Mutating an antibody Fv against a Bacillales Nudix hydrolase family protein

Target: MEFWQGASAVCVNDQRQLLMVKQGTPEEVKTWALPGGGKNKDETIEECCVREVWEETGYIARAIRELHVKHTQIEPFRVQVHYILIEIVGGNINIQDPDDLLSEWNG

Starting heavy and light chains: VH: QVQLQQSGAEVKKPGESLKISCKGSGYSFTDHWIGWVRQMPGKGLEWMGIIFPDNNDIRYSPSFQGQVTISADKSISTAYMQWSSLKASDTAMYYCARTKPYRLGGILINSISLFAIWGQGTMVTVSS VL: DIQMTQSPSTLSASVGDRVTITCRASQSIDDDLAWYQQKPGKAPKLLIYQTSELQSGVPSRFSGSESGTEFTLTISSLQPDDFATYYCQQTYTSPLTFGQGTKLEIK

In silico complex, binder last:
Amino acid sequence: MEFWQGASAVCVNDQRQLLMVKQGTPEEVKTWALPGGGKNKDETIEECCVREVWEETGYIARAIRELHVKHTQIEPFRVQVHYILIEIVGGNINIQDPDDLLSEWNG
Amino acid sequence: QVQLQQSGAEVKKPGESLKISCKGSGYSFTDHWIGWVRQMPGKGLEWMGIIFPDNNDIRYSPSFQGQVTISADKSISTAYMQWSSLKASDTAMYYCARTKPYRLGGILINSISLFAIWGQGTMVTVSS
Amino acid sequence: DIQMTQSPSTLSASVGDRVTITCRASQSIDDDLAWYQQKPGKAPKLLIYQTSELQSGVPSRFSGSESGTEFTLTISSLQPDDFATYYCQQTYTSPLTFGQGTKLEIK
Repeated sequence: MEFWQGASAVCVNDQRQLLMVKQGTPEEVKTWALPGGGKNKDETIEECCVREVWEETGYIARAIRELHVKHTQIEPFRVQVHYILIEIVGGNINIQDPDDLLSEWNG
Repeated sequence: QVQLQQSGAEVKKPGESLKISCKGSGYSFTDHWIGWVRQMPGKGLEWMGIIFPDNNDIRYSPSFQGQVTISADKSISTAYMQWSSLKASDTAMYYCARTKPYRLGGILINSISLFAIWGQGTMVTVSS
Repeated sequence: DIQMTQSPSTLSASVGDRVTITCRASQSIDDDLAWYQQKPGKAPKLLIYQTSELQSGVPSRFSGSESGTEFTLTISSLQPDDFATYYCQQTYTSPLTFGQGTKLEIK
């Protein structure tokens, strides 16, 4: 059983809306979810979280603190997802990303 | 368009070797698991094994361990199943299938679990 | 290995009927259960994953549920296109075993 780690970003703006992205594979209807993804080998969990926010939204974030860690098993992995509170410190440049990534503030 | 194209039907005699193919297109071949499923005539589905082409991580059902060889050639986006010596009991339809990522909220995990894209099948008939 | 036992083996029904097919796991598999439909001469088609999640493009008359280690596929109003063989599969741990199938026939 391999170990898998990832991060999910929690960010609330001044209007009490939650930062979300519309995600899915090319084969399925996309749904709204928190920004996030898997940790790369040579980064920390906080770095992973900030990177995923940048890749998926174009925002530059700073990690504030960990809120929760979810543990589960998804063969072949033992999975940990770290929920990280972040704040936006810059960015709003459209990322030239595939058509599959969208972001929105949502309450 | 994501597709899996399998090699054509085979008619063989016991003791002969065979290698059947499953070519993936329309996606990054090395980023997804490819599994194999047997269906004997008039019978149900049997999970045989699975491969992750990027690192050649291969996992067999105990029932098929040592009976077949699963492999892939990532330079041509093709997975294979191979028998060194066929038996009449190997007569069956053989499907390859690609997994879909497991969804955990907004995170997608490349799990072996879910066969969302299927090849058309390769019928293998082994008889004297 | 986890055994998946489907019932019934064969089910006769009429267009418009509400149909249920059950699948029992030999041990706990969390919600890691998928349902497939297969028509003669065709590859299986994924219908439902994670017990109740509908695969993209699958009609909403299909639904899934669980109680303990018993899982149920329901077709709320049977259509002509639904006559097929249905398989459950546990997706919890390898080998990812299938049930033996339920053939749904026109009455």

The site combines a strand surface around target W4, G37 and V81, a stretch from T72 to F77, and a loop bearing E27 and E28. The heavy CDR3 loop makes most of the starting contacts. Antibody residues are labelled heavy or light and numbered sequentially along each chain; unlabelled residues are the target's. Every structure and binding outcome here is a computer prediction, not a measurement.

1. Q: Do heavy R98Y/G106K and light S56Y do anything to binding? A: Yes, they are predicted to weaken it. Heavy 98 loses its salt bridge to E27, and light 56 moves from E28 to V29. The lysine at heavy 106 reaches V21, Q23, G36 and E56, but those contacts apparently fail to offset the losses.

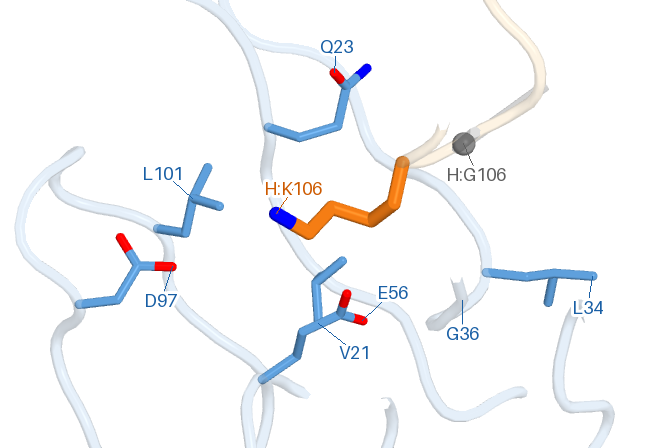
Heavy G106K near target V21, Q23, G36 and E56, with the old side chain gray, the new one orange and target residues blue. Throughout, dashed lines are the polar contacts of just the one model drawn; the text counts only contacts that most of the models share.

2. Q: How should heavy Y102I/I107Y with light S94T rank against the working design? A: Far below it in predicted binding. No reliable complex emerges. The original residues touch I74, the W4/G36/G37/V81 patch and E75, respectively. Tyrosine may be too bulky for that patch, though any of the three could be responsible.

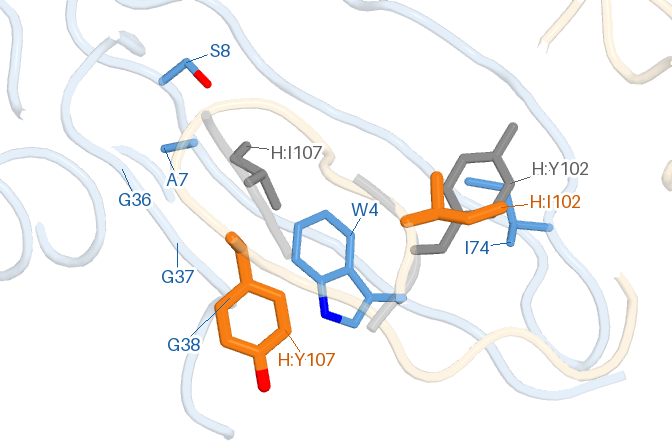
Heavy I107Y/Y102I with target W4, G36, G37 and I74.

3. Q: Are heavy R59K/Y102D and light Y92D worth making? A: Probably not; binding is predicted to fall sharply, and the docking is uncertain. Heavy R59 originally rests on P76. The aspartates put negative charge where rings had met hydrophobic I74 and grazed acidic E75, plausibly a poor match in both places.

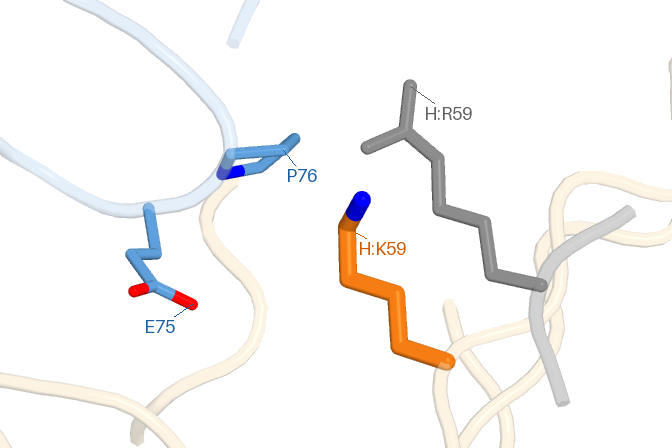
Heavy R59K beside target E75 and P76.

4. Q: Is heavy R98G/S111K with light S56R likely to gain or lose affinity? A: A large loss is expected, with no dependable binding mode. Glycine cannot keep heavy R98's salt bridge to E27. Long cations also replace two small serines, one hydrogen-bonded to the E75 backbone and one against E28, so crowding may contribute.

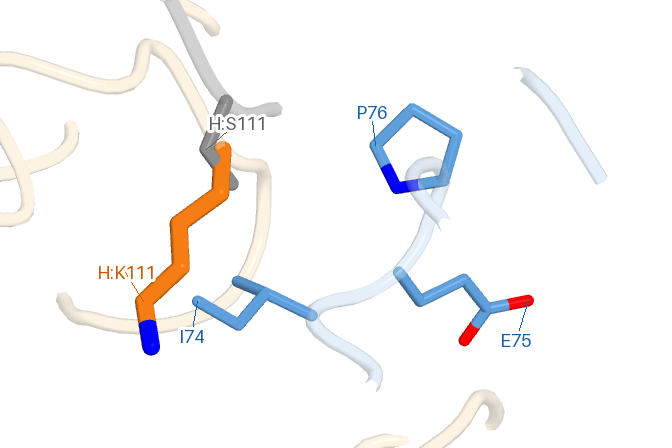
Heavy S111K beside target I74, E75 and P76.

5. Q: Do heavy Y102H and light T93E change binding? A: Yes, they are predicted to strengthen it, and both enter the working design. Histidine keeps a ring against I74, while light 93 gives up its hydrogen bond to E75. Heavy R59 gains a salt bridge to E2, but heavy K100 loses one to E28. These contacts don't clearly explain the gain.

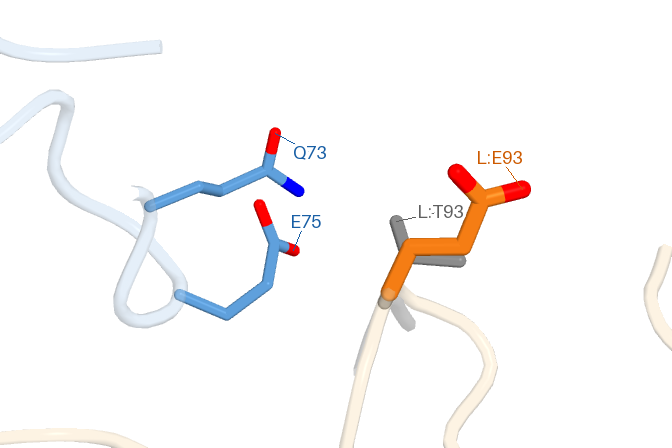
Light T93E near target Q73 and E75.

6. Q: Where does heavy I107V/N110V/I112M rank? A: About level with the working design in predicted binding, so it is set aside. Valine at heavy 107 keeps W4 and G37, trading G36 and V81 for G6. Heavy 110 stays peripheral, and methionine preserves heavy 112's packing and backbone bond to E75. These look like tolerated swaps.

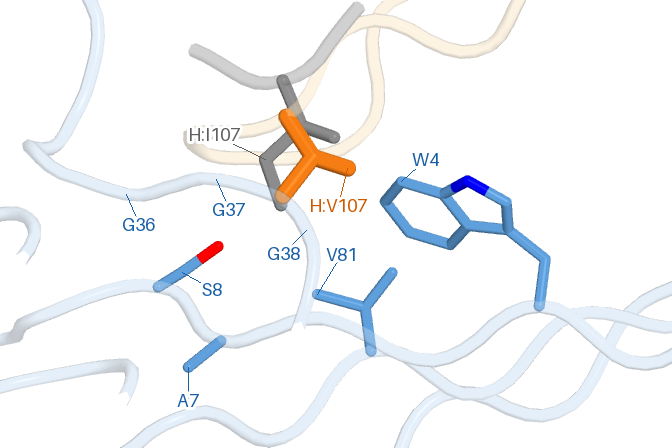
Heavy I107V among target W4, G36, G37 and V81.

7. Q: Is the candidate with heavy R59Q/I109W and light S94H worth keeping? A: Not for binding; little change is expected. The antibody shifts, with tryptophan covering the same W4, I74, F77 and V79 as isoleucine did. Light 94 loses its hydrogen bonds to E75, while heavy 59 leaves E2 and P76 to form one there, perhaps compensating.

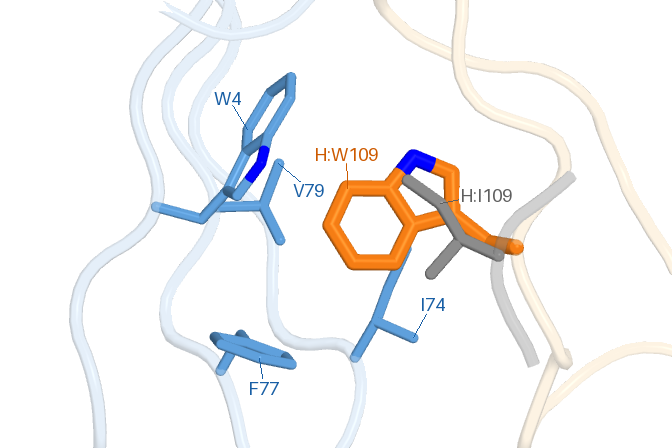
Heavy I109W with target W4, I74, F77 and V79, the old binder overlaid on the new pose.

8. Q: Should heavy I107L/I109M gain or lose affinity? A: It is predicted to lose a great deal. Leucine picks up G6 but drops W4 and G36, and methionine drops I74 and V79. Both remain hydrophobic, which suggests that this surface is sensitive to side-chain shape.

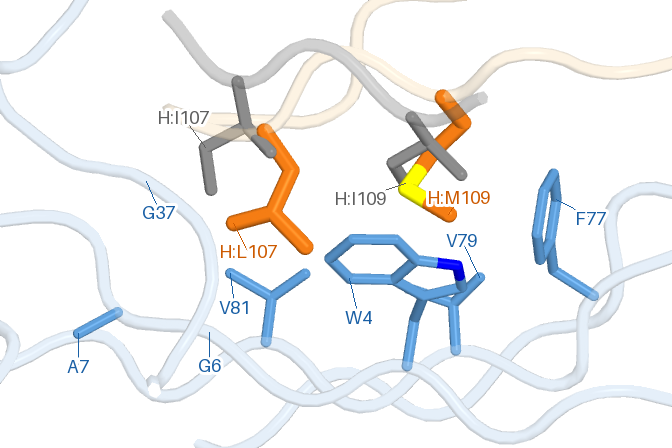
Heavy I107L/I109M against target W4, G6, G37, F77 and V81.

9. Q: Do heavy L104I/I112S and light E93D affect binding? A: Yes, they greatly weaken modelled binding. The antibody repositions. Heavy 104 gains packing on K70 and V81, and light 93 remains marginal. Serine at heavy 112 still bonds to E75, but the backbone-to-backbone pairing goes, as do heavy 112's and heavy W33's contacts with P76. Disturbing that anchor may be the cost.

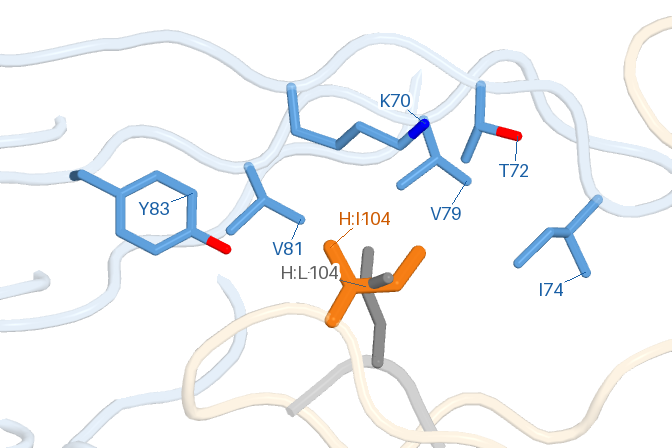
Heavy L104I near target K70, I74 and V81.

10. Q: How does heavy R103T/I107Y/S111V compare with the working design? A: It ranks far below in predicted binding, without a trustworthy pose. Threonine cannot reproduce heavy R103's salt bridge to E28, and valine lacks serine's hydroxyl. Both candidates carrying heavy I107Y dock uncertainly, consistent with crowding, though neither isolates it.

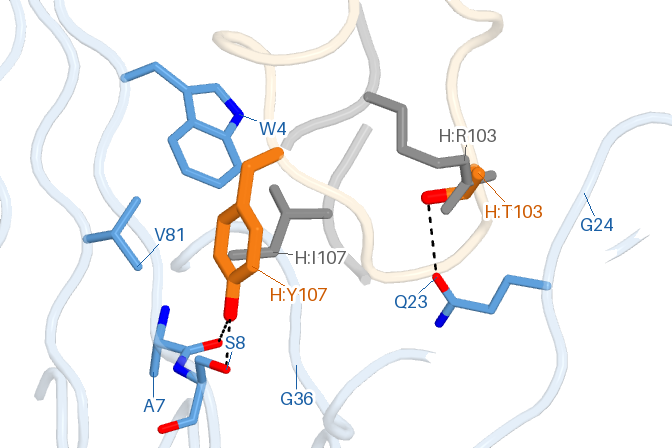
Heavy I107Y/R103T with target W4, Q23, G36 and V81.

11. Q: Are heavy I107V and light D30E/D32K worth adopting? A: Probably, yes. A gain is predicted, and all three are carried forward. Valine fits against W4, G6, G37 and V81. The longer light CDR1 side chains both hydrogen-bond to T72, where the aspartates had no lasting contact. Since heavy I107V also appears in a neutral candidate, the light pair may matter, but the credit cannot be divided.

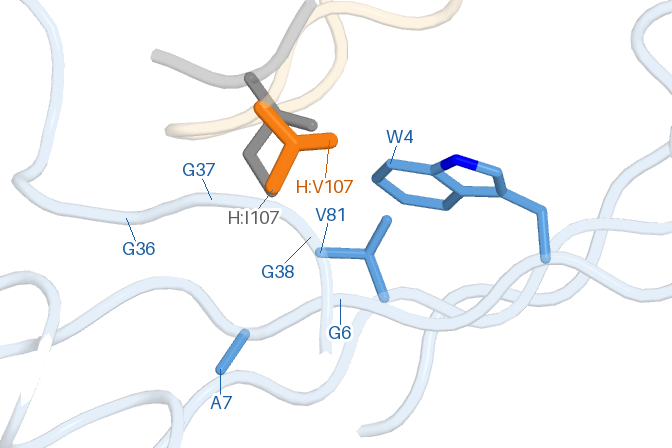
Heavy I107V against target W4, G6, G37 and V81.

12. Q: Is heavy G105S/I112T with light S94K likely to gain or lose affinity? A: It is predicted to lose some. Heavy S105 adds hydrogen bonds to S8 and Y83, but neighbouring heavy G106 loses its bond to S8. Heavy T112 retains the backbone pairing with E75, while light 94 keeps only its backbone bond there. Heavy W33 and I109 also leave P76 and I74, so the new bonds may come at the expense of packing.

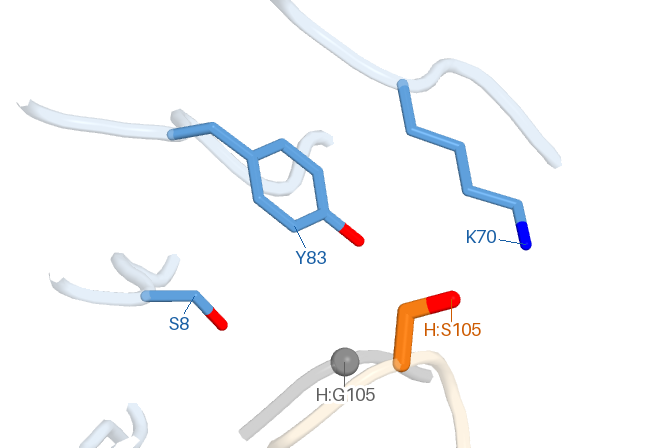
Heavy G105S with target S8, K70 and Y83.

13. Q: Does heavy S111G do anything to binding? A: Yes, it strengthens predicted binding and joins the working design. Serine had pressed against I74; glycine only grazes I74, E75 and P76. Meanwhile heavy L104 reaches I74, heavy I117 meets E27, and the heavy G105 backbone bonds to Y83. Removing the side chain may let the loop settle, which fits the poor showing of candidates with lysine or valine here.

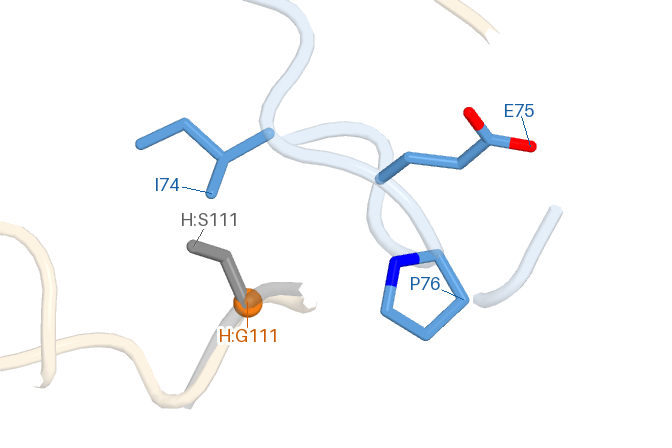
Heavy S111G beside target I74, E75 and P76.

14. Q: How should heavy V107D with light L96F be ranked? A: Below the working design in predicted binding. Aspartate bonds to the G38 backbone but loses G6 and V81 and sits near the like charge of E52. Light F96 gains packing on E75. Placing an acid in a largely nonpolar patch is the likelier problem.

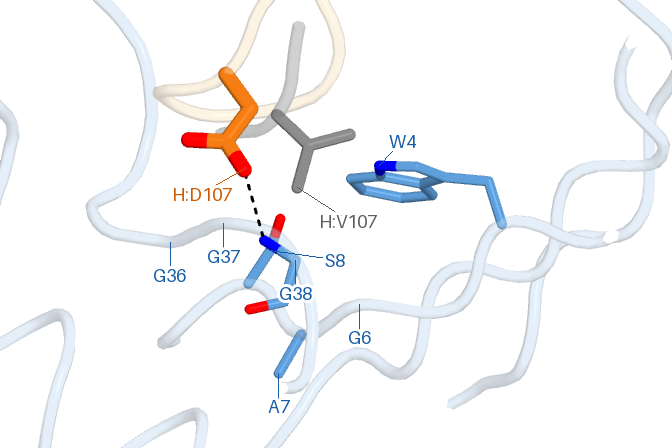
Heavy V107D among target W4, G6, G37 and G38.

15. Q: Are heavy L104I and light T51A worth it? A: Not for binding; no real change is expected, and the working design stands. Isoleucine keeps I74 and V81 and adds K70. Light 51 makes no consistent target contact as either residue.

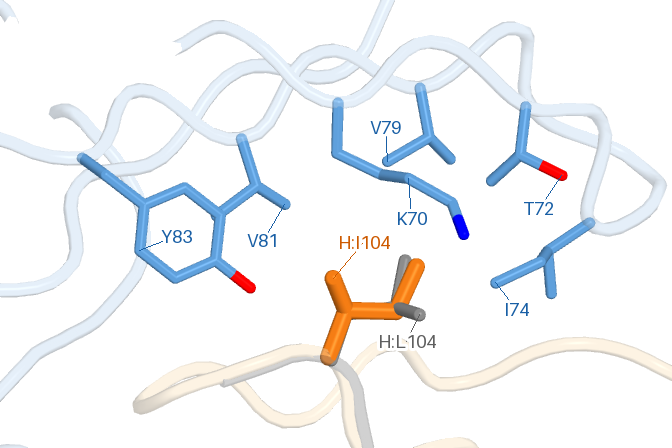
Heavy L104I with target K70, I74 and V81.

16. Q: Will heavy L104I alone gain or lose affinity? A: Likely neither; predicted affinity holds, and leucine stays. The added K70 contact again brings no clear benefit. This suggests that light T51A is neutral too, and that the loss in candidate 9 owes more to its other mutations.

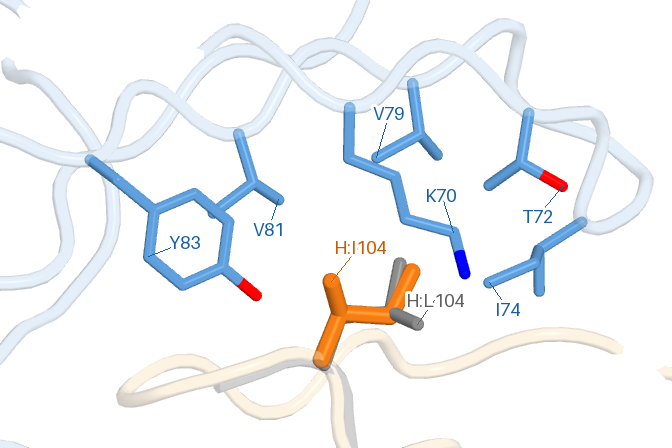
Heavy L104I alone, beside target K70, I74 and V81.

The best design overall is candidate 13, carrying heavy Y102H/I107V/S111G and light D30E/D32K/T93E. Its predicted binding is far better than the start's, and its interface is modelled with confidence.

Final sequences: VH: QVQLQQSGAEVKKPGESLKISCKGSGYSFTDHWIGWVRQMPGKGLEWMGIIFPDNNDIRYSPSFQGQVTISADKSISTAYMQWSSLKASDTAMYYCARTKPHRLGGVLINGISLFAIWGQGTMVTVSS VL: DIQMTQSPSTLSASVGDRVTITCRASQSIEDKLAWYQQKPGKAPKLLIYQTSELQSGVPSRFSGSESGTEFTLTISSLQPDDFATYYCQQTYESPLTFGQGTKLEIK

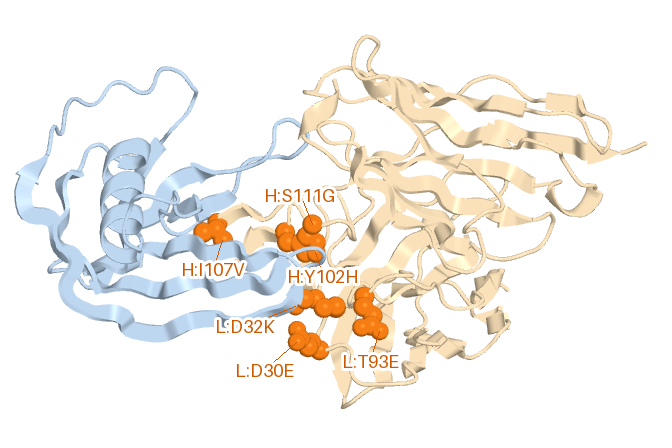
The final complex, with the target pale blue, the binder pale orange and side chains that differ from the start as orange spheres.

What does this target want? The predictions favor a hydrophobic core from heavy CDR3: compact valine or isoleucine at heavy 107 against W4, G37 and V81, isoleucine or tryptophan at heavy 109 across W4, I74, F77 and V79, and leucine or isoleucine at heavy 104. They favor a ring at heavy 102 against I74 and glycine at heavy 111, the only isolated gain. Glycines at heavy 105 and 106 offer backbone bonds to Y83 and S8.

Around that core, the favored design pairs the heavy I112 backbone with E75, supported by light S94, and reaches T72 with light K32. Positive heavy R98 and K100 meet acidic E27 and E28.

The changes to avoid, all seen only in combinations, are tyrosine, leucine or aspartate at heavy 107, methionine at heavy 109, larger residues at heavy 111, small polar residues at heavy 112, and loss of the ring at heavy 102 or the arginines at heavy 98 and 103.